Interviewer: How does a binder cover a small hydrophobic patch ringed by charged and polar side chains? That is the problem at this site on neuroglobin.

The target sequence is: MELPEPELIRQSWREVSRSPLEHGTVLFARLFDLEPDLLPLFQYNCRQFSSPEDCLSSPEFLDHIRKVMLVIDAAVTNVEDLSSLEEYLAGLGRKHQAVGVKLSSFSTVGESLLYMLEKCLGPAFTPATRAAWSQLYGAVVQAMSRGWGGE

The starting 86-residue minibinder is: MIEKLSELLEVIREAIKAVPRREAAQRIIFLVLKVEEEDVTREEADELLRLLEEYASELPREYRRKIERIIRYLRRELREEFRRRQ

The predicted pose of the binder on its target:
């Protein structure tokens, strides 16, 4: 597994992590735009959302956004060696498989992550920073995919 | 609780630069993720708090104070969580 450039990851994430809910909302709004079929998978208290706007304003989904941003925080904090998170990420993969998320949907999540980073950082989101994030995200998905194949 | 856990990870990212305890930090982060998912055992919660106390004692005052405040918060919240599980 190739290591991403750690300082580029840490520097760029510092800005994003100042407003994690705002930036996580940008991520998920993009995700639902690119892959609308994911919206029905989010149900809380037997409530299914009628639109992405309805979902993104719900307290339960905002809590999910915070959880996703915490996992990214953990990956960034361990950017030099993700091996300590491999078991956790495989378990996260199993949980997503169990609720019907396809592994291919994480490619769309990756595109949405890069979109959010570009929107947040503007010119600071250089090609080198983009490549570093792509490498980090690829490693995260690889670890998650180990949960997909097994059961 | 999630906001406090995010604050903790941010402090750890900065503290590692001053006092590199990589293995302790990796274990702390793993346990933080288990706390967030309400998947932590009593032993793991005690381990997390112990690791945080040990690491904080080695840090400059400003990092130490932030982590100690978070430790007090986590100790209270985890005690209540385990009570609810019973």
């Amino acid at each position: 597994m190739e290591l991403p450039e750690p300082e580029l990851i840490r520097q760029s994430w510092r800005e994003v992590s100042r407003s994690p809910l705002e930036h996580g909302t940008v991520l998920f709004a993009r995700l639902f735009d690119l892959e609308p079929d994911l919206l029905p998978l989010f149900q809380y208290n037997c409530r299914q959302f009628s639109s992405p706007e309805d979902c993104l304003s719900s307290p339960e989904f905002l809590d999910h956004i915070r959880k996703v941003m915490l996992v990214i925080d953990a990956a960034v904090t361990n950017v030099e060696d993700l091996s300590s998170l491999e078991e956790y990420l495989a378990g996260l993969g199993r949980k997503h498989q169990a609720v019907g998320v396809k592994l291919s949907s994480f490619s769309t999540v990756g595109e949405s992550l890069l979109y959010m980073l570009e929107k947040c950082l503007g010119p600071a989101f250089t090609p080198a920073t983009r490549a570093a994030w792509s490498q980090l995200y690829g490693a995260v998905v690889q670890a998650m995919s180990r949960g997909w194949g097994g059961e | 609780m999630i906001e406090k856990l995010s604050e903790l990870l941010e402090v750890i990212r900065e503290a590692i630069k001053a006092v590199p305890r990589r293995e302790a930090a990796q274990r702390i982060i793993f346990l933080v993720l288990k706390v967030e998912e309400e998947d932590v055992t009593r032993e793991e919660a005690d381990e997390l708090l112990r690791l945080l106390e040990e690491y904080a004692s080695e840090l400059p005052r400003e990092y130490r104070r932030k982590i100690e405040r978070i430790i007090r918060y986590l100790r209270r919240e985890l005690r209540e969580e385990f009570r609810r599980r019973q």

Designer: It starts with two helices laid across target Leu70, Val71, Ala74 and Tyr88, and salt bridges around them. Every structure and outcome here is a computed prediction, untested by experiment. Each variant is compared with the parent sequence, meaning the best design so far.

Interviewer: Does p.Leu9Lys/p.Arg13Leu cost us anything in binding?

Designer: Yes, predicted binding falls sharply. In the binder's first helix, Leu9 rests on target Leu70, Asp73 and Ala74, while Arg13 forms a salt bridge with Asp73 and a hydrogen bond to Thr77. The variant cannot be placed reliably. Burying a lysine and removing a charge pair could both hurt.

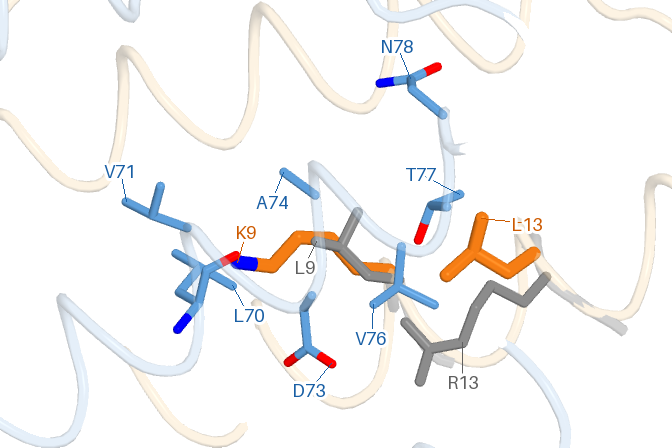
Binder p.Leu9Lys/p.Arg13Leu on the parent's pose, with old side chains gray, new ones orange and target residues, including Leu70, Asp73 and Thr77, blue. In every panel, a dashed line is a polar contact in that particular model; only those that persist from model to model count as bonds in the text.

Interviewer: How does predicted affinity respond to p.Arg13Leu/p.Arg22Lys?

Designer: It drops steeply, leaving no dependable pose. Binder Arg22, in the second helix, pairs with target Asp81, and lysine keeps that charge. I suspect Leu13 more, since it cannot pair with target Asp73, but neither change is isolated.

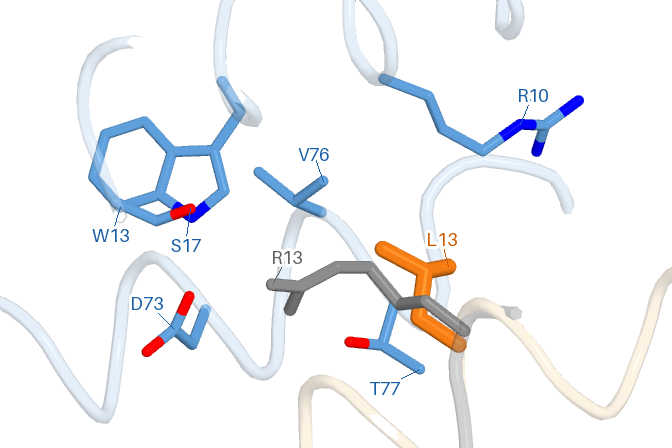
Binder p.Arg13Leu on the parent's pose, near target Asp73, Val76 and Thr77.

Interviewer: Does p.Glu37Arg improve binding, or is it a liability?

Designer: It's a predicted liability. Binder Glu37, late in the second helix, hydrogen-bonds to target Tyr88 and pairs with Lys95. Arginine's placement is uncertain, but it probably turns that attraction into repulsion.

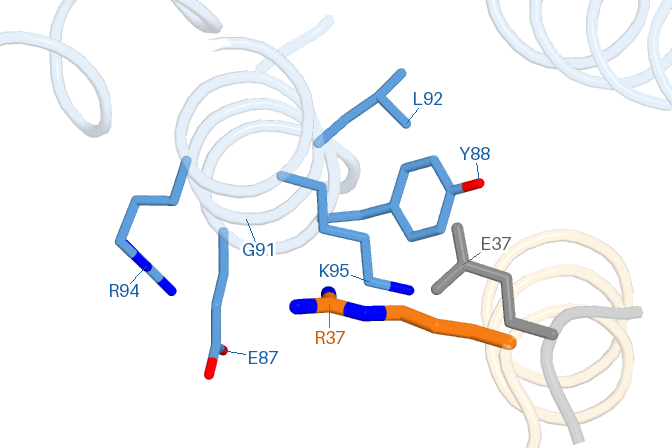
Binder p.Glu37Arg beside target Tyr88, Arg94 and Lys95.

Interviewer: Does p.Gln26Thr/p.Glu36Gln weaken or strengthen the association?

Designer: It weakens the modelled association. Along the binder's second helix, Gln26 touches target Ser84, and Glu36 lies against Lys67 and Leu70, pairing with the lysine. The new contacts are unresolved; the lost charge or threonine's shorter, branched shape could be responsible.

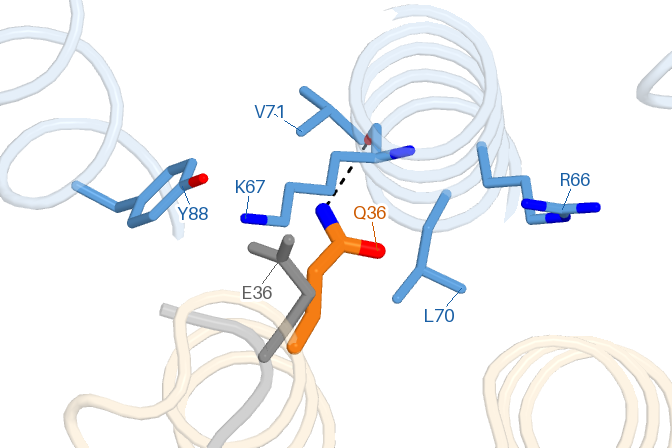
Binder p.Glu36Gln beside target Lys67 and Leu70.

Interviewer: Is p.Arg22Tyr/p.Leu33Met neutral for binding?

Designer: No, it's predicted to be highly detrimental, with no trustworthy pose. Binder Leu33 sits centrally on target Leu70, Val71, Ala74 and Tyr88. Flexible methionine may fit there less snugly, and tyrosine cannot keep the salt bridge to target Asp81.

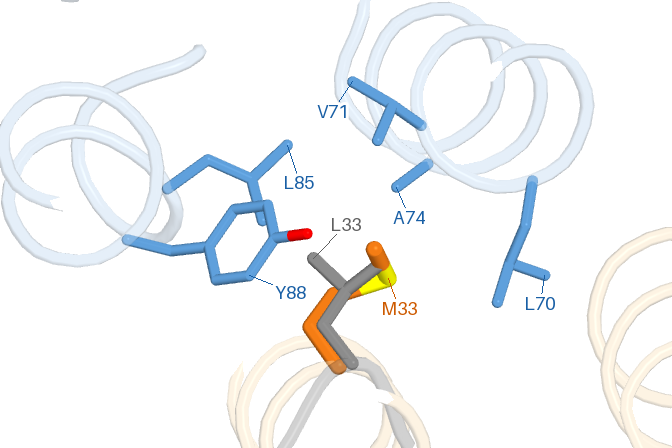
Binder p.Leu33Met among target Leu70, Val71, Ala74 and Tyr88.

Interviewer: Does p.Arg13Asn/p.Leu33Val make a better or a worse binder?

Designer: A much worse one, by prediction. Both side chains shorten, so asparagine plausibly loses the grip on target Asp73 while valine underfills the hydrophobic patch. Without a settled pose, that remains inference.

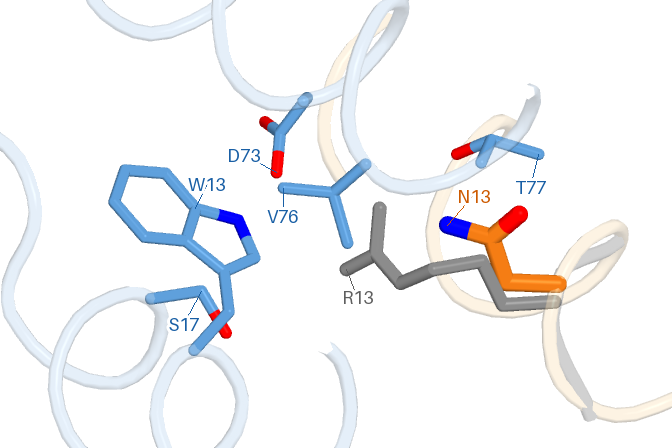
Binder p.Arg13Asn on the parent's pose, near target Asp73 and Thr77.

Interviewer: Is there any cost to p.Gln26Met?

Designer: Yes, a large loss of predicted binding. Glutamine lies against target Ser84, whereas methionine has no reliable placement. This polar edge may prefer an amide to a hydrophobic side chain of similar length.

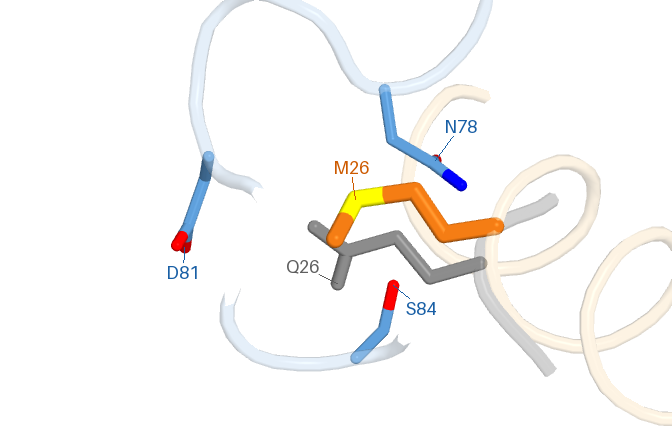
Binder p.Gln26Met near target Asn78, Asp81 and Ser84.

Interviewer: Describe what p.Ile29Val does to predicted affinity.

Designer: It rises greatly, and this becomes the parent sequence. In the second helix, valine keeps isoleucine's contacts with target Ala74 and Thr77 and adds Asn78. Binder Gln26 also reaches Asn78, Arg13 gains a hydrogen bond to the target's Asp73 backbone, and Arg22 switches from target Asp81 to Glu80. Removing one carbon seems to let the helices seat more closely.

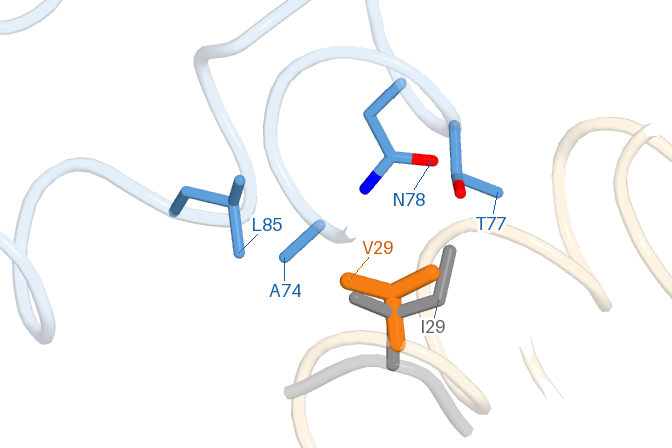
Binder p.Ile29Val beside target Ala74, Thr77 and Asn78.

Interviewer: Is p.Arg13Lys/p.Glu37Ile an improvement or a liability?

Designer: A severe predicted liability, with no clear binding arrangement. Lysine stays positive but probably cannot reproduce arginine's hydrogen bonds to target Asp73 and Thr77. Isoleucine cannot make glutamate's polar links to target Tyr88 and Lys95. Either loss could dominate.

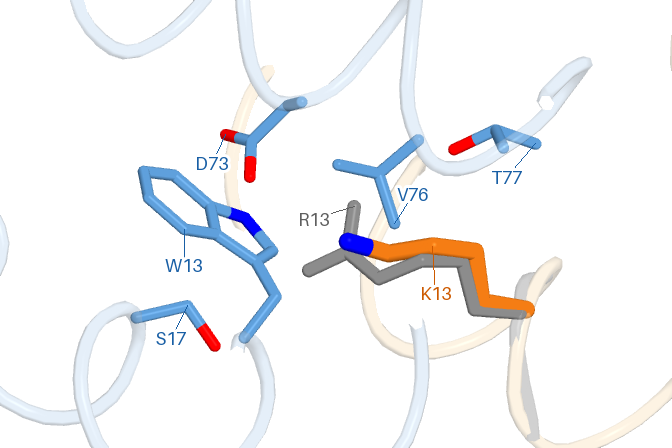
Binder p.Arg13Lys on the parent's pose, near target Asp73, Val76 and Thr77.

Interviewer: Does p.Leu33Arg strengthen the association or weaken it?

Designer: It greatly weakens the computed association. No credible pose emerges, likely because a charged group replaces the leucine covering target Leu70, Val71, Ala74 and Tyr88. Stripping water from an unpaired charge is expensive.

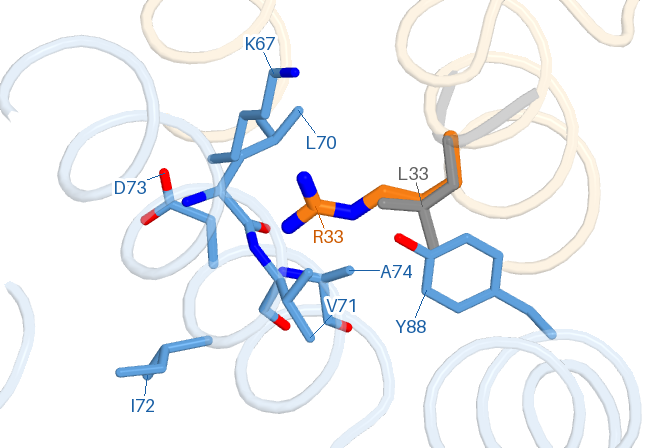
Binder p.Leu33Arg on the parent's pose, among target Leu70, Val71, Ala74 and Tyr88.

Interviewer: Is p.Glu36Ala/p.Asp39Glu neutral as far as binding goes?

Designer: No, it's predicted to be beneficial, and both changes carry forward. Binder Ala36 gives up the salt bridge to target Lys67 and only grazes it and Leu70. In the binder's loop, Asp39 has no stable partner, but the longer Glu39 reaches target Lys95. Binder Phe30 also regains its starting contact with target Tyr88. Together, the gains apparently outweigh the lost bridge.

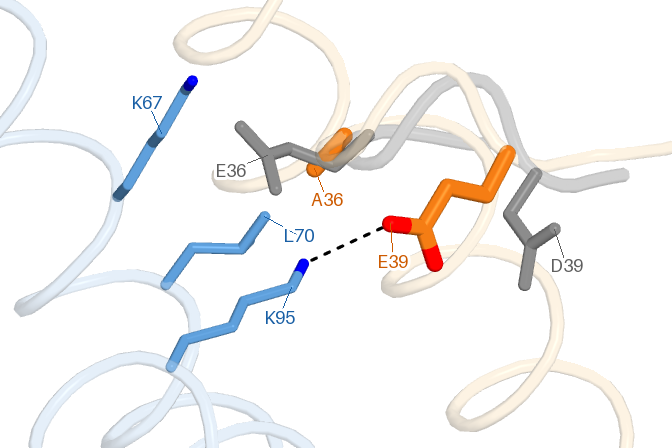
Binder p.Glu36Ala/p.Asp39Glu with target Lys67, Leu70 and Lys95.

Interviewer: Do we give up any binding with p.Ser6Arg/p.Val29Ile?

Designer: Yes, a great deal in the prediction. Position 6, in the binder's first helix, trades a hydrogen bond to target Asp73 for contact with Pro20. Binder Ile29 loses target Asn78, and Gln26 loses the hydrogen bonds it makes to target Asp81 in the parent. That fits the earlier preference for valine, though arginine may contribute.

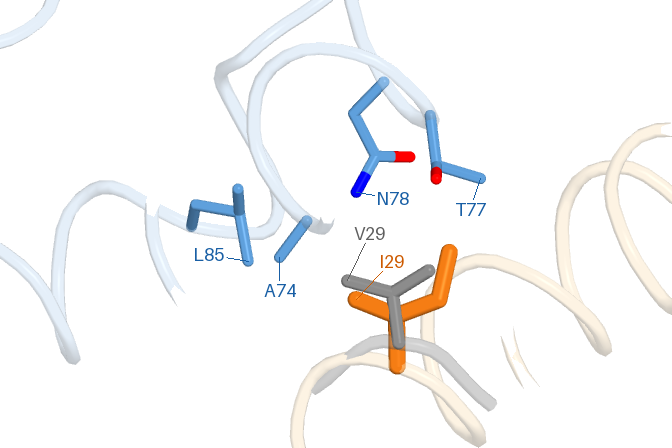
Binder p.Val29Ile beside target Ala74, Thr77 and Asn78.

Interviewer: What happens to predicted affinity with p.Ser6Ala/p.Val29Asn?

Designer: It falls a long way. Binder Ala6 loses the bond to target Asp73 and merely brushes Leu70, while Asn29 keeps target Ala74 and Thr77 but loses Asn78. Binder Ile2 comes off target Leu70, and Leu9 off Asp73 and Ala74. The first helix seems to loosen, and either change might cause that.

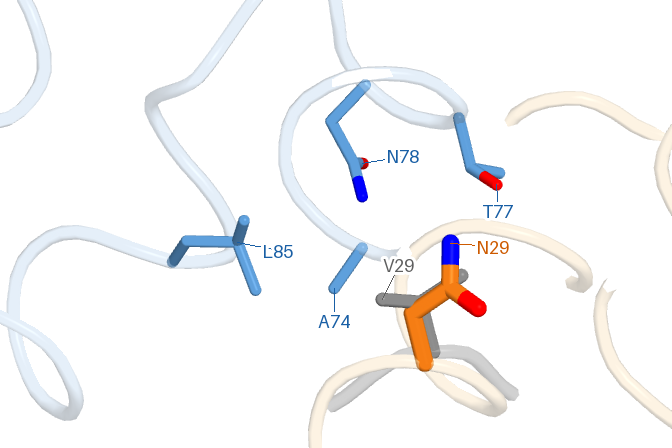
Binder p.Val29Asn near target Ala74, Thr77 and Asn78.

Interviewer: Does p.Gln26Asn help binding or hinder it?

Designer: Neither; it's predicted to be about neutral, so the parent sequence stays. The shorter amide keeps target Ser84 but loses the Asn78 contact and the hydrogen bonds to Asp81, suggesting those are dispensable.

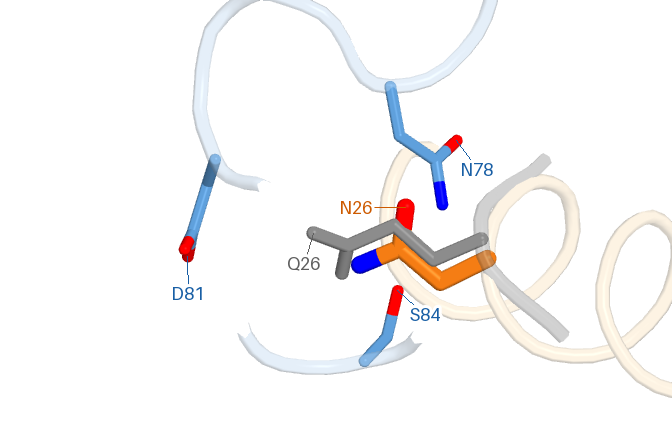
Binder p.Gln26Asn near target Asn78, Asp81 and Ser84.

Interviewer: Is the association weaker or stronger with p.Glu10Arg/p.Phe30Val?

Designer: Stronger, as modelled, and both changes join the parent sequence. In the first helix, Glu10 has no lasting contact, whereas Arg10 lies against target Ser17 and hydrogen-bonds to its backbone. In the second, position 30 trades target Tyr88 for Ser84. Binder Gln26 loses a hydrogen bond to target Asp81. The new anchor, the reduced bulk or both could explain the gain.

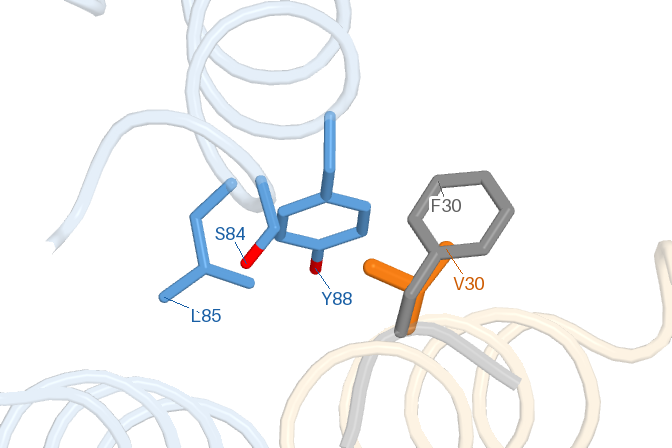
Binder p.Phe30Val beside target Ser84, Leu85 and Tyr88.

Interviewer: Is p.Ile2Arg/p.Val32Ala a neutral pair of changes?

Designer: No, it's detrimental to predicted binding. At the binder's N-terminal end, Arg2 keeps target Arg66 and Lys67 and adds a salt bridge and backbone hydrogen bond to Asp63. Binder Ser6 and Glu37 gain polar links to target Asp73 and Lys67, respectively. But both changed positions lose target Leu70, and covering that leucine may be worth more than these additions.

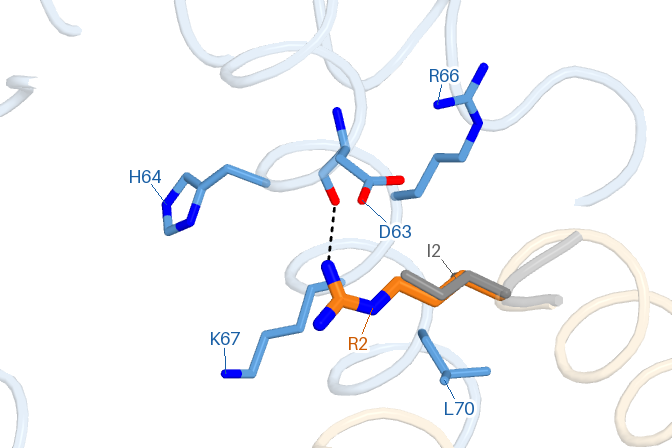
Binder p.Ile2Arg with target Asp63, Arg66, Lys67 and Leu70.

Interviewer: Is the binder better or worse with p.Gln26Asn/p.Arg61Glu?

Designer: Neither; predicted binding stays comparable, and the parent sequence stands. Binder Asn26 keeps target Ser84 and swaps Asn78 for a hydrogen bond to Asp81. Position 61, in the fourth helix, has no regular target contact either way. Binder Arg22 gains a bond to the target's Thr77 backbone, while Glu3 and Val30 lose packing against target Arg66 and Ser84. These shifts may cancel.

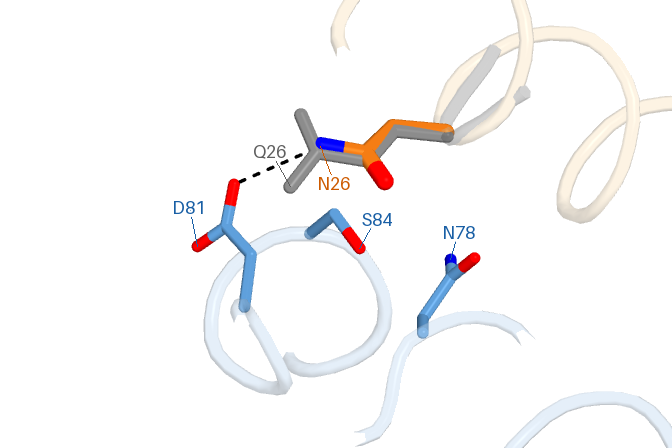
Binder p.Gln26Asn beside target Asn78, Asp81 and Ser84.

Interviewer: Which design is best overall?

Designer: The one carrying p.Glu10Arg/p.Ile29Val/p.Phe30Val/p.Glu36Ala/p.Asp39Glu. Its predicted binding is far better than the starting design's, and its interface is modelled with confidence.

Its sequence is: MIEKLSELLRVIREAIKAVPRREAAQRIVVLVLKVAEEEVTREEADELLRLLEEYASELPREYRRKIERIIRYLRRELREEFRRRQ

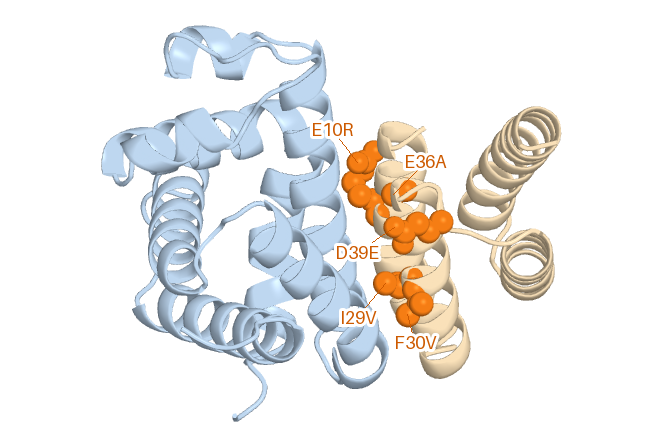
The final complex, with the target pale blue, the binder pale orange and side chains that differ from the start as orange spheres.

Interviewer: What does this target want from a binder?

Designer: The predictions favor an aliphatic core, with binder Ile2, Leu5, Leu9, Val32 and Leu33 covering target Leu70 and its neighbours. Position 29 suits a compact valine against target Ala74, Thr77 and Asn78, the only gain traced to a single change.

Around that core, they favor Arg13 gripping target Asp73 and Thr77, Glu37 meeting target Tyr88 and Lys95, and either amide at position 26. Binder Glu3, Glu14 and Arg22 pair with target Arg66, Arg14 and Glu80, though their individual worth is unknown. Binder Ala36 with Glu39, and Arg10 with Val30, are supported only as pairs.

They disfavor arginine at 33 or 37, isoleucine at 29 and methionine at 26. Every variant replacing Arg13 also fares badly, though always alongside another change, and uncovering target Leu70 in exchange for peripheral salt bridges looks like a poor trade.